# Edits to a nanobody modelled against a DUF4873 domain

The starting design was a 126-residue nanobody (VHH) modelled against a DUF4873 domain-containing protein from Actinomycetota. All structures and binding changes were computed, and none was measured in the lab.

Target: MTETMTETYTGPVRVLLTDGAVLTTGQAQLEPDPETGSWRGTLQVLRGTAVAGKALVVDIEIPGGGKGRAQLVPVGEQGDRSYSKVIGLGSRPF

Starting design: QVQLVESGGGSVQAGGSLRLSCAASGNTSIIARLGWFRQAPGKEREGVAALNAWFGTTYYADSVKGRFTVSLDNAKNTVYLQMNSLKPEDTALYYCAAKLPGLGRRPFLESQYDYWGQGTQVTVSA

In silico complex, binder last:
């Protein structure tokens, strides 16, 4: 099986302040952004966490992989989850 | 909760056009993907077109590429399916579906969609 799809990441992430402090963990779906050449995606975290409902610049870190800087843009909550857009600001972490 | 209501179905001659609408209401800001599916009599439901609601990426089944266009009007929380050059094989019940942000990335996998409309009938005569 050979796919011509662009490489993506789905799974757990750490969300860090830009000084390296871990704010929370969450679940993300990340992909290259063909319009900007950067990356983008979605993040869900539990309601009430430090990230939930906030517009922040953070680093997103994947297990065993790199870190990437992103803007989080909150979009809302459903059930016990808070959802944000992830807008990459440079190199992707995947 | 999200509610979806389709409209715009009807009967048309082959080669004609129709525009379907799907009005979303409720907690619509969290919808990550909107999809159109269809089910012809005696067949399994299949994906037709989908749109990433946050980033605008569109996806089309091979059978409709170049003929169908999906678009979103954010101000009205309404997704559209413009269907041109219709063929009798496009006859089906058309459903709108919405996916919350999550792990699934397959635009036409039904199990990844959280909310469904009741469908609108499209009939294309030879």
């Amino acid at each position: 099986m050979t796919e011509t799809m662009t490489e993506t990441y789905t799974g757990p992430v750490r969300v860090l302040l830009t000084d390296g402090a871990v704010l929370t963990t969450g679940q993300a779906q990340l992909e290259p952004d063909p319009e900007t050449g950067s990356w983008r995606g979605t993040l869900q975290v539990l309601r009430g966490t430090a990230v939930a409902g906030k517009a922040l610049v953070v680093d997103i870190e994947i297990p065993g992989g790199g870190k990437g800087r992103a803007q989080l843009v909150p979009v809302g909550e459903q059930g016990d989850r808070s959802y944000s857009k992830v807008i990459g600001l440079g190199s992707r972490p995947f | 909760q999200v509610q979806l209501v389709e409209s715009g179905g009807g009967s048309v001659q082959a080669g004609g056009s129709l525009r379907l609408s799907c009005a979303a209401s409720g907690n619509t800001s969290i919808i990550a993907r909107l999809g159109w599916f269809r089910q012809a009599p005696g067949k399994e439901r299949e994906g037709v077109a989908a749109l990433n609601a946050w980033f605008g990426t569109t996806y089309y089944a091979d059978s409709v590429k170049g003929r169908f266009t999906v678009s979103l009007d954010n101000a009205k929380n309404t997704v559209y399916l413009q269907m041109n050059s219709l063929k009798p094989e496009d006859t089906a019940l058309y459903y709108c579906a919405a996916k919350l942000p999550g792990l699934g990335r397959r635009p036409f996998l039904e199990s990844q969609y959280d909310y469904w409309g009741q469908g609108t009938q499209v009939t294309v005569s030879a």

Numbering runs sequentially along each chain, not by an antibody scheme.

The nanobody sat mainly against the target's strands. In CDR1, N27, S29 and I30 met the target stretch from V75 to Q78. In CDR2, W54, F55 and T57 covered target R40 to T42, V75, S84 and K85. CDR3 reached from target Q78 and Y83 across to T8 to T10 and Q29 to E31, with binder R105 forming a salt bridge to E31.

## W54Q

Binder W54, in CDR2, rested against target T42, V75, S84 and K85. In short, W54Q likely left binding unchanged. Glutamine only grazed T42, V75 and K85, and the binder's L103 and G104 lost contacts with target T10 and Q29, respectively. Tryptophan's full bulk appeared dispensable, and the starting design was kept.

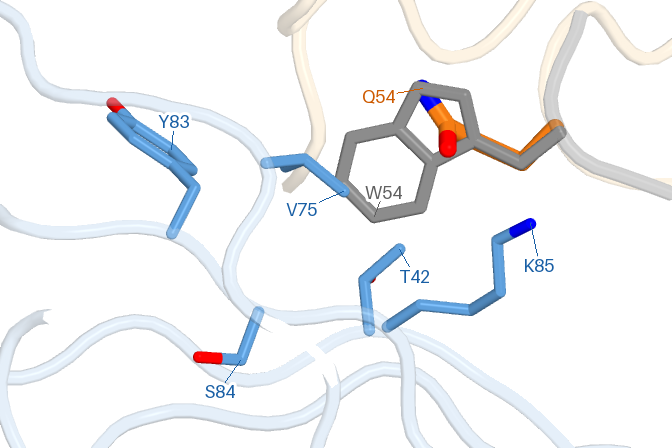
W54Q beside target T42, V75, Y83, S84 and K85, with the old side chain gray, the new one orange and target residues blue. Each close-up shows one of several predicted models, with close polar atoms joined by dashes; only those that persist from model to model count as bonds in the text.

## L100M

Binder L100, in CDR3, lay against target Q78. With methionine, the predicted interaction kept the strength of the best design so far. M100 still met Q78, plausibly because it is similarly large and nonpolar, although binder Y115 lost its hydrogen bond to Q78 and W54 left target S84. The edit was not retained.

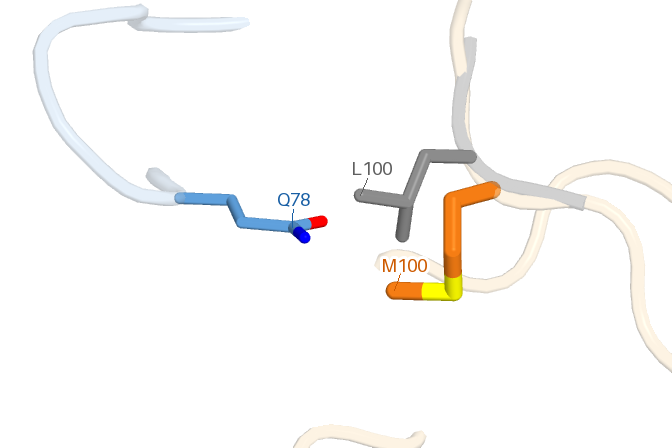
L100M beside target Q78.

## Y115R

Binder Y115, in CDR3, hydrogen-bonded to target Q78. The Y115R mutant showed essentially no change in predicted affinity. Arginine only brushed Q78, and binder W54 again left target S84, suggesting that neither original contact mattered much. Tyrosine stayed.

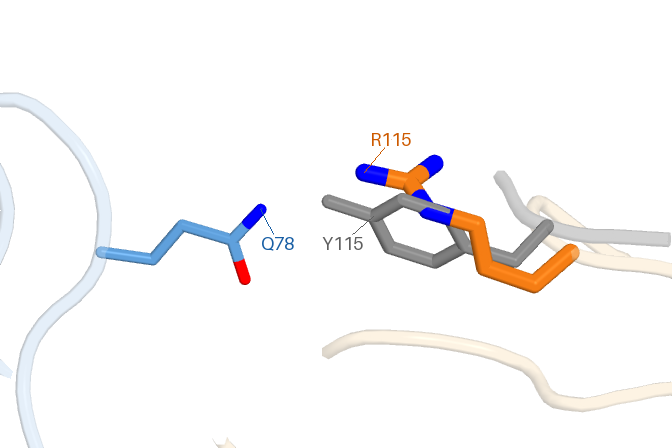
Y115R beside target Q78.

## S29T/G102H

Binder S29, in CDR1, hydrogen-bonded to the backbone of target V75, while the backbone of G102, in CDR3, bonded to target Q29. After S29T/G102H, the nanobody was expected to bind as before. Threonine, which also carries a hydroxyl, preserved the V75 bond. Histidine made only glancing contact with Q29 and Q44, and binder W54 lost target S84. Neither edit was kept.

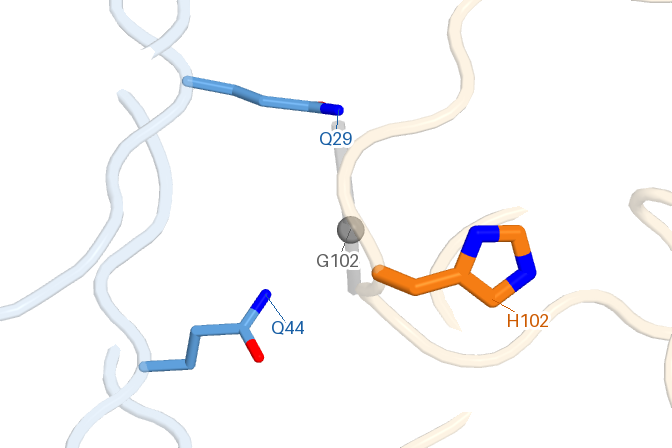
G102H beside target Q29 and Q44.

## W54V

Valine replaced binder W54, whose rings covered target T42, V75, S84 and K85. Versus the best design so far, W54V was predicted to bind worse. The mutant could not be placed reliably and was discarded. Since glutamine had been tolerated, valine's short, branched shape was a likelier problem than the loss of aromaticity alone.

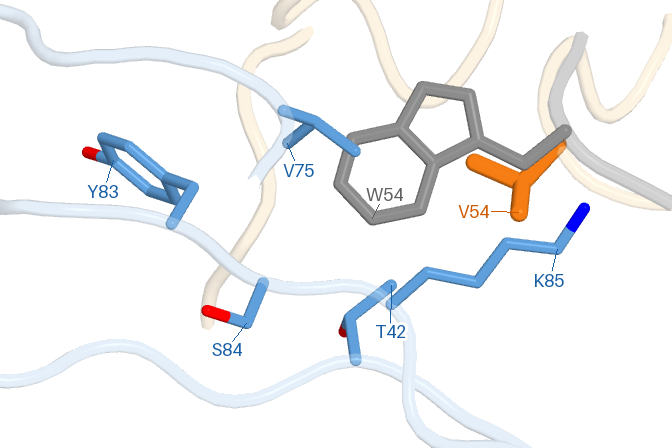
W54V beside target T42, V75, Y83, S84 and K85.

## L103G

Binder L103, in CDR3, touched target T10 with its side chain and bonded to Q29 through its backbone. The likely result of L103G was no change in binding. Glycine kept that backbone bond, although neighbouring G104 lost its own bond to Q29. The leucine side chain seemed to contribute little, and the edit was not adopted.

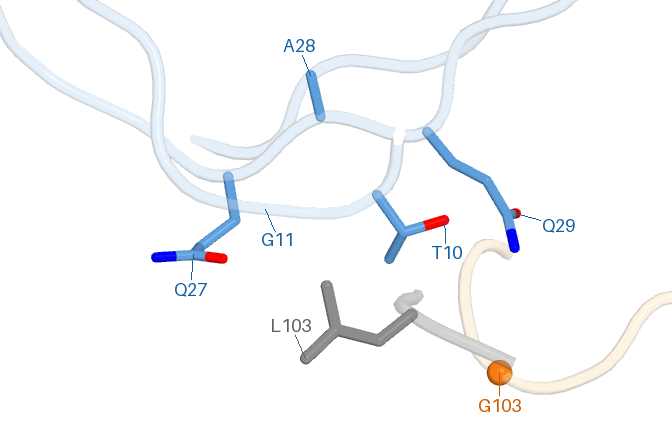
L103G beside target T10, G11, Q27, A28 and Q29.

## S29Y

Tyrosine replaced binder S29, the small residue bonded to the backbone of target V75. The modelled interaction lost much of its strength against the best design so far, and no dependable binding arrangement emerged. A site that accepted serine and threonine probably lacked room for a ring so close to the target backbone. Serine stayed.

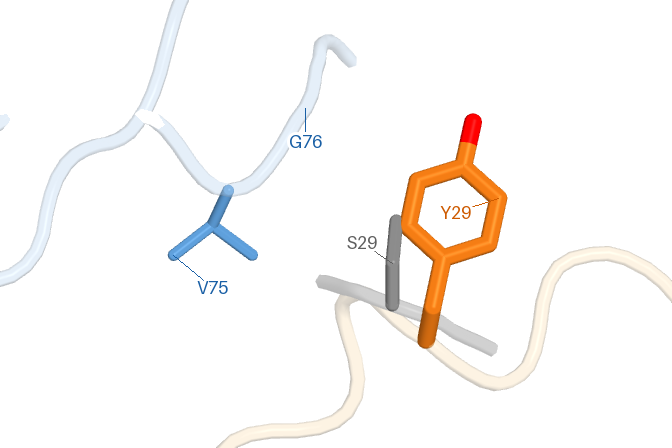
S29Y beside target V75 and G76.

## I30L/F55N

Binder I30, in CDR1, sat against target G76 and Q78, and F55, in CDR2, against R40, G41 and K85. The I30L/F55N mutant showed a large loss in predicted affinity. Its position on the target was uncertain, and it was dropped. Asparagine removed a broad nonpolar surface and leucine shifted the branch point of the side chain, so either edit could have been responsible.

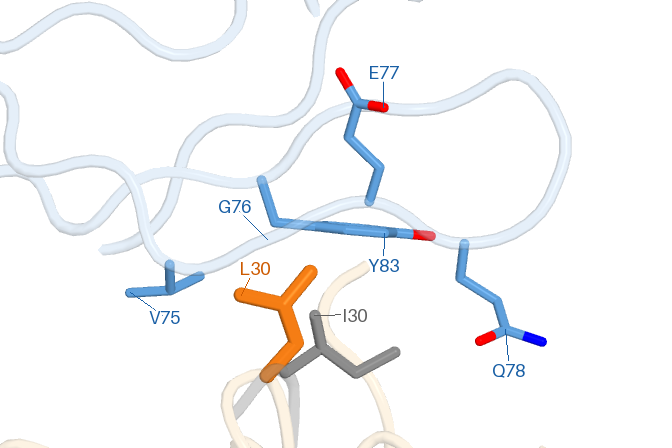
I30L, with the mutant laid onto the earlier design's pose, beside target V75, G76, E77, Q78 and Y83.

## W54F

Phenylalanine replaced binder W54 over target T42, V75, S84 and K85. After W54F, the nanobody was predicted to bind far more tightly, and this mutant became the best design so far.

F54 stayed against T42, V75 and K85 but gave up S84. As with glutamine, binder L103 and G104 lost their contacts with target T10 and Q29, so added contacts did not explain the gain. A single flat ring may have fitted this patch more neatly than tryptophan while covering it better than glutamine or valine.

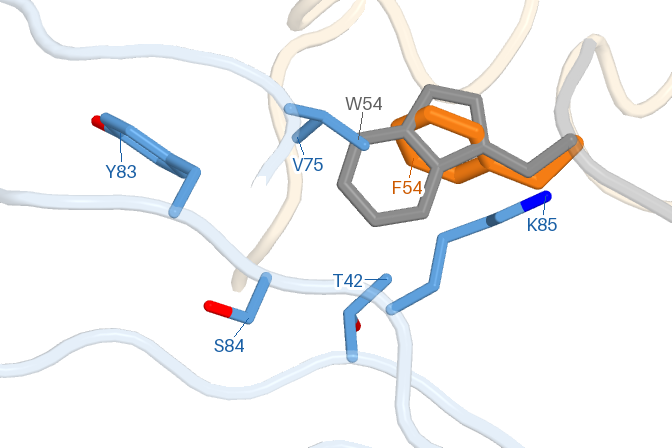
W54F beside target T42, V75, Y83, S84 and K85.

## N27D

Binder N27, in CDR1, hydrogen-bonded to target Q78 and the backbone of E77. Versus the best design so far, N27D was expected to bind far worse, and it was not kept.

Aspartate made no lasting contact. Binder I30 shifted from target Q78 to E77, P101 left T42, and Y115 lost its bond to Q78, while L100 and L103 gained contacts with Q78 and T10, respectively. Aspartate lacks asparagine's hydrogen-bond donor and brings a negative charge near E77, either of which could explain the loss.

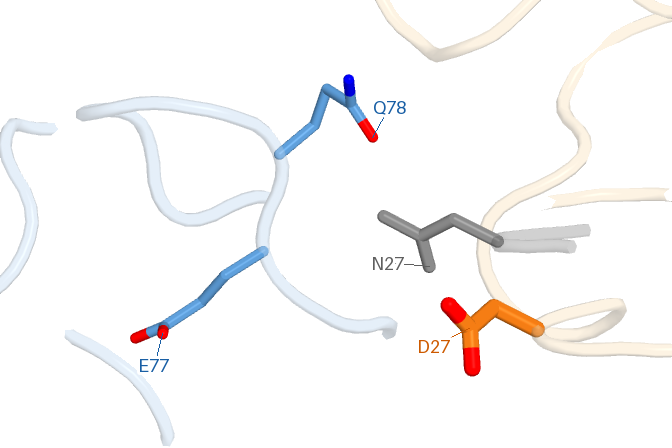
N27D beside target E77 and Q78.

## F54N/F55E

Binder F54 covered target T42, V75 and K85, and F55 covered R40, G41 and K85. In short, F54N/F55E likely made binding far worse. The mutant found no trustworthy placement and was set aside. Although glutamate might seem suited to R40 and K85, their long side chains also offer nonpolar surface, which the rings probably exploited. The two edits' effects could not be separated.

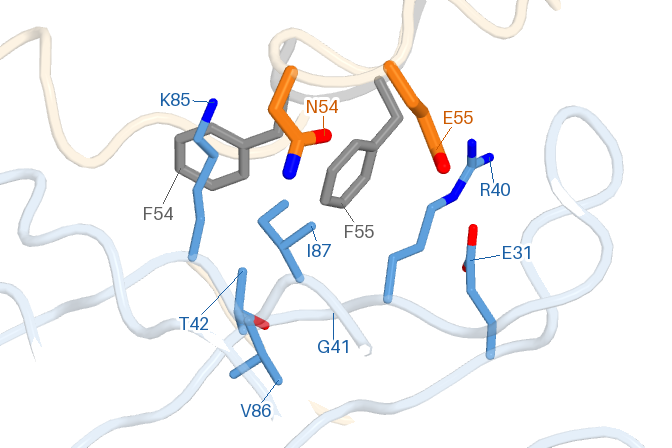
F54N/F55E, with the mutant laid onto the earlier design's pose, beside target E31, R40, G41, T42, K85, V86 and I87.

## I30L/R105G

Binder I30 now contacted target V75, G76, Q78 and Y83. R105, in CDR3, lay against target T8, hydrogen-bonded to T10 and the backbones of Y9 and L30, and paired with E31. With I30L/R105G, the predicted interaction became far weaker than that of the best design so far.

Glycine lost that whole network and merely grazed target M1. Leucine exchanged Q78 for E77, and binder N27 lost its hydrogen bonds. Both regions were disturbed, so neither edit could be blamed alone, and neither was kept.

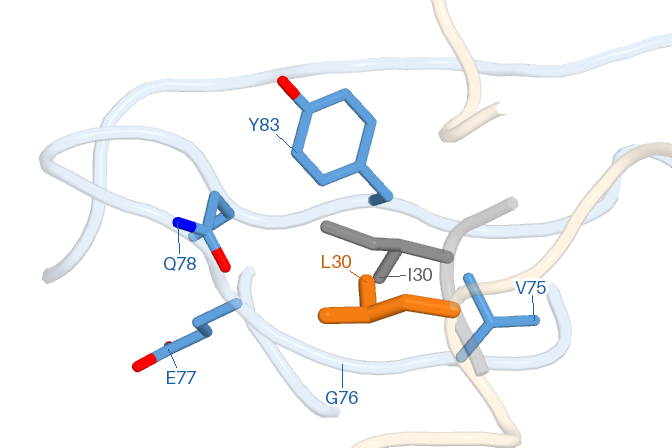
I30L beside target V75, G76, E77, Q78 and Y83.

## L103F

Binder L103 by now only brushed target T10. The L103F mutant showed a gain in predicted affinity and became the best design so far. Phenylalanine touched T10 just as lightly, so the contacts did not explain the improvement. Glycine had been neutral here in the starting design, suggesting a permissive position where a ring offered some indirect benefit.

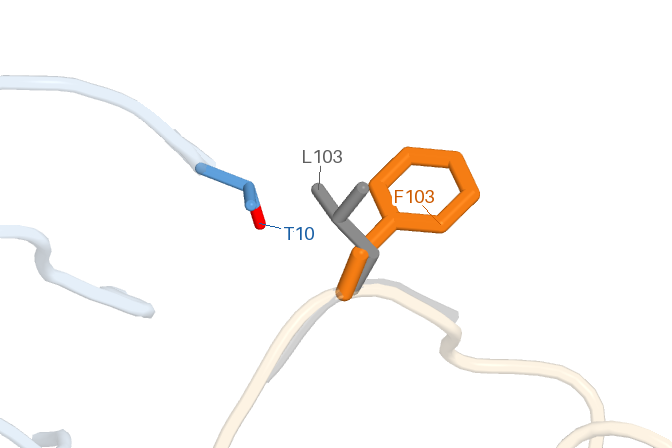
L103F beside target T10.

## F55Y

Binder F55 rested against target R40, G41, K85 and I87. After F55Y, the nanobody likely bound as before. Tyrosine kept the contacts with R40, G41 and K85, left I87, and added hydrogen bonds to the backbones of G41 and V86. These bonds may only have offset the cost of taking a hydroxyl out of water. Phenylalanine stayed.

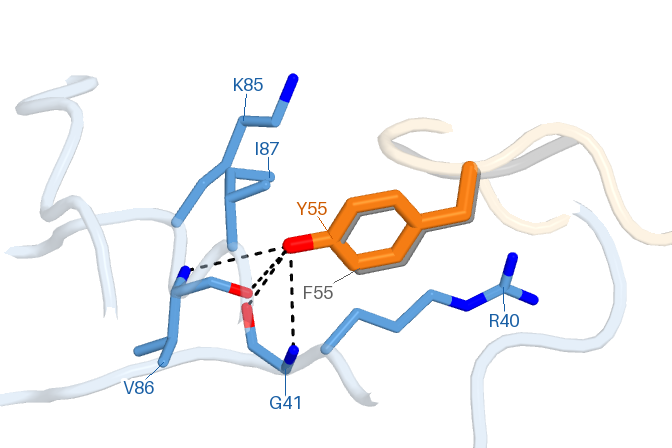
F55Y beside target R40, G41, K85, V86 and I87.

## P101S/R105L

Binder P101, in CDR3, lay against target T42 and Y83, while R105 held its network around T8 to T10, L30 and E31. Versus the best design so far, P101S/R105L was predicted to bind far worse, and it was discarded.

Serine kept proline's contacts and added hydrogen bonds to T42 and Q44. Leucine touched target M5 and T8 but could make no polar bonds with its side chain. Losing arginine was the likelier cause, although removing proline could also have loosened the loop.

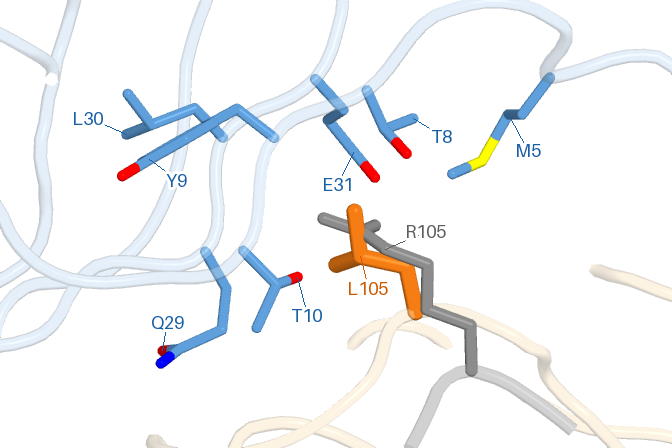
R105L beside target M5, T8, Y9, T10, Q29, L30 and E31.

## G102T/Y115H

Binder G102 lightly touched target Q29 and Q44, and Y115 bonded to Q78. The likely result of G102T/Y115H was unchanged binding. Threonine skimmed Q29, Q44 and Y83, and histidine only grazed Q78. Binder F103 gained contacts with target T10, Q27 and A28, while I30 left Y83. Both edited positions again appeared tolerant, and the pair was not adopted.

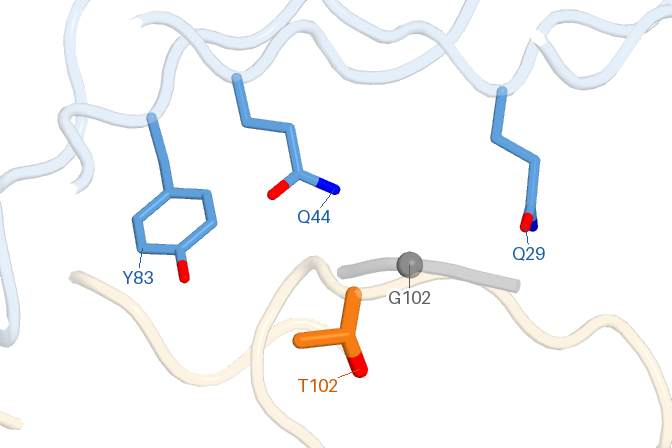
G102T beside target Q29, Q44 and Y83.

## A32V/L100I

Binder A32, in CDR1, had no persistent target contact, and L100 only brushed target Q78 and Y83. With A32V/L100I, the predicted interaction gained strength over the best design so far, and both edits were carried forward.

Valine just reached target T42, and isoleucine kept leucine's light contacts. Such small differences did not account for the gain. The beta-branched side chains may have steadied the loops, but neither edit was tested alone.

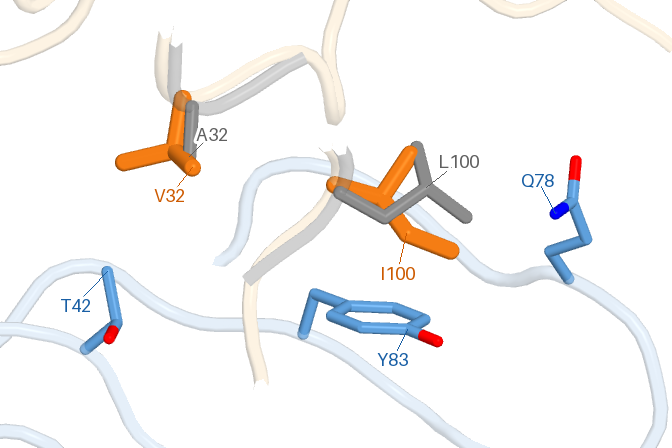
A32V/L100I beside target T42, Q78 and Y83.

## I30S

Binder I30 nestled against target V75, G76, Q78 and Y83. The I30S mutant showed a large loss in predicted affinity and could not be positioned with confidence. Small, polar serine probably left this patch unfilled. Isoleucine stayed.

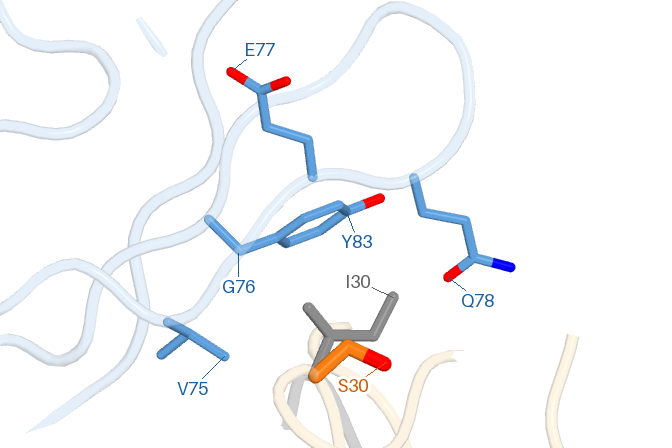
I30S beside target V75, G76, E77, Q78 and Y83.

## The final design

The best design overall carried A32V/W54F/L100I/L103F. It had a confidently modelled interface and was predicted to bind far better than the start.

Final design: QVQLVESGGGSVQAGGSLRLSCAASGNTSIIVRLGWFRQAPGKEREGVAALNAFFGTTYYADSVKGRFTVSLDNAKNTVYLQMNSLKPEDTALYYCAAKIPGFGRRPFLESQYDYWGQGTQVTVSA

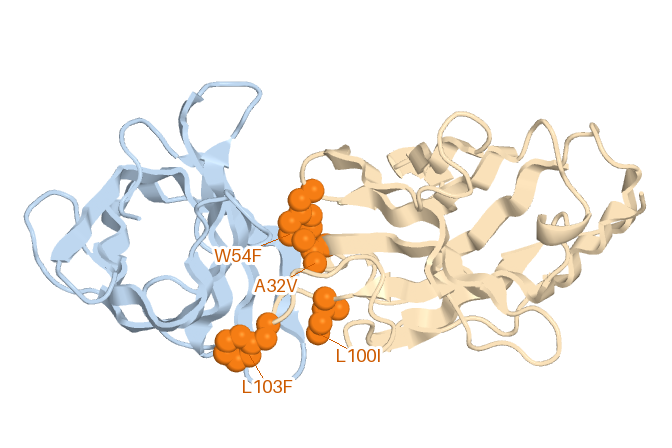
The final complex, with the target pale blue, the binder pale orange and side chains that differ from the start as orange spheres.

## What the target wants from a binder

The predictions favored a close-fitting CDR1 along target V75 to Q78: a neutral amide at binder position 27, a small hydroxyl side chain at 29 and isoleucine at 30. In CDR2, they favored phenylalanine at 54 over target T42, V75 and K85, and phenylalanine or tyrosine at 55 against R40, G41 and K85. Binder T57, which bonded to R40, was never varied.

In CDR3, they supported keeping R105 for its hydrogen bonds and salt bridge to target E31, and P101 against T42 and Y83, although these were changed only in double mutants. Binder F103 and the V32/I100 pair improved predicted binding despite little direct contact, while positions 102 and 115 tolerated the replacements tried.

The predictions argued against a negative charge at binder position 27, a bulky ring at 29, a small polar residue at 30 and valine at 54. Every mutant that lost the ring at 55, lost the arginine at 105 or placed leucine at 30 also fared far worse, though each carried a second edit.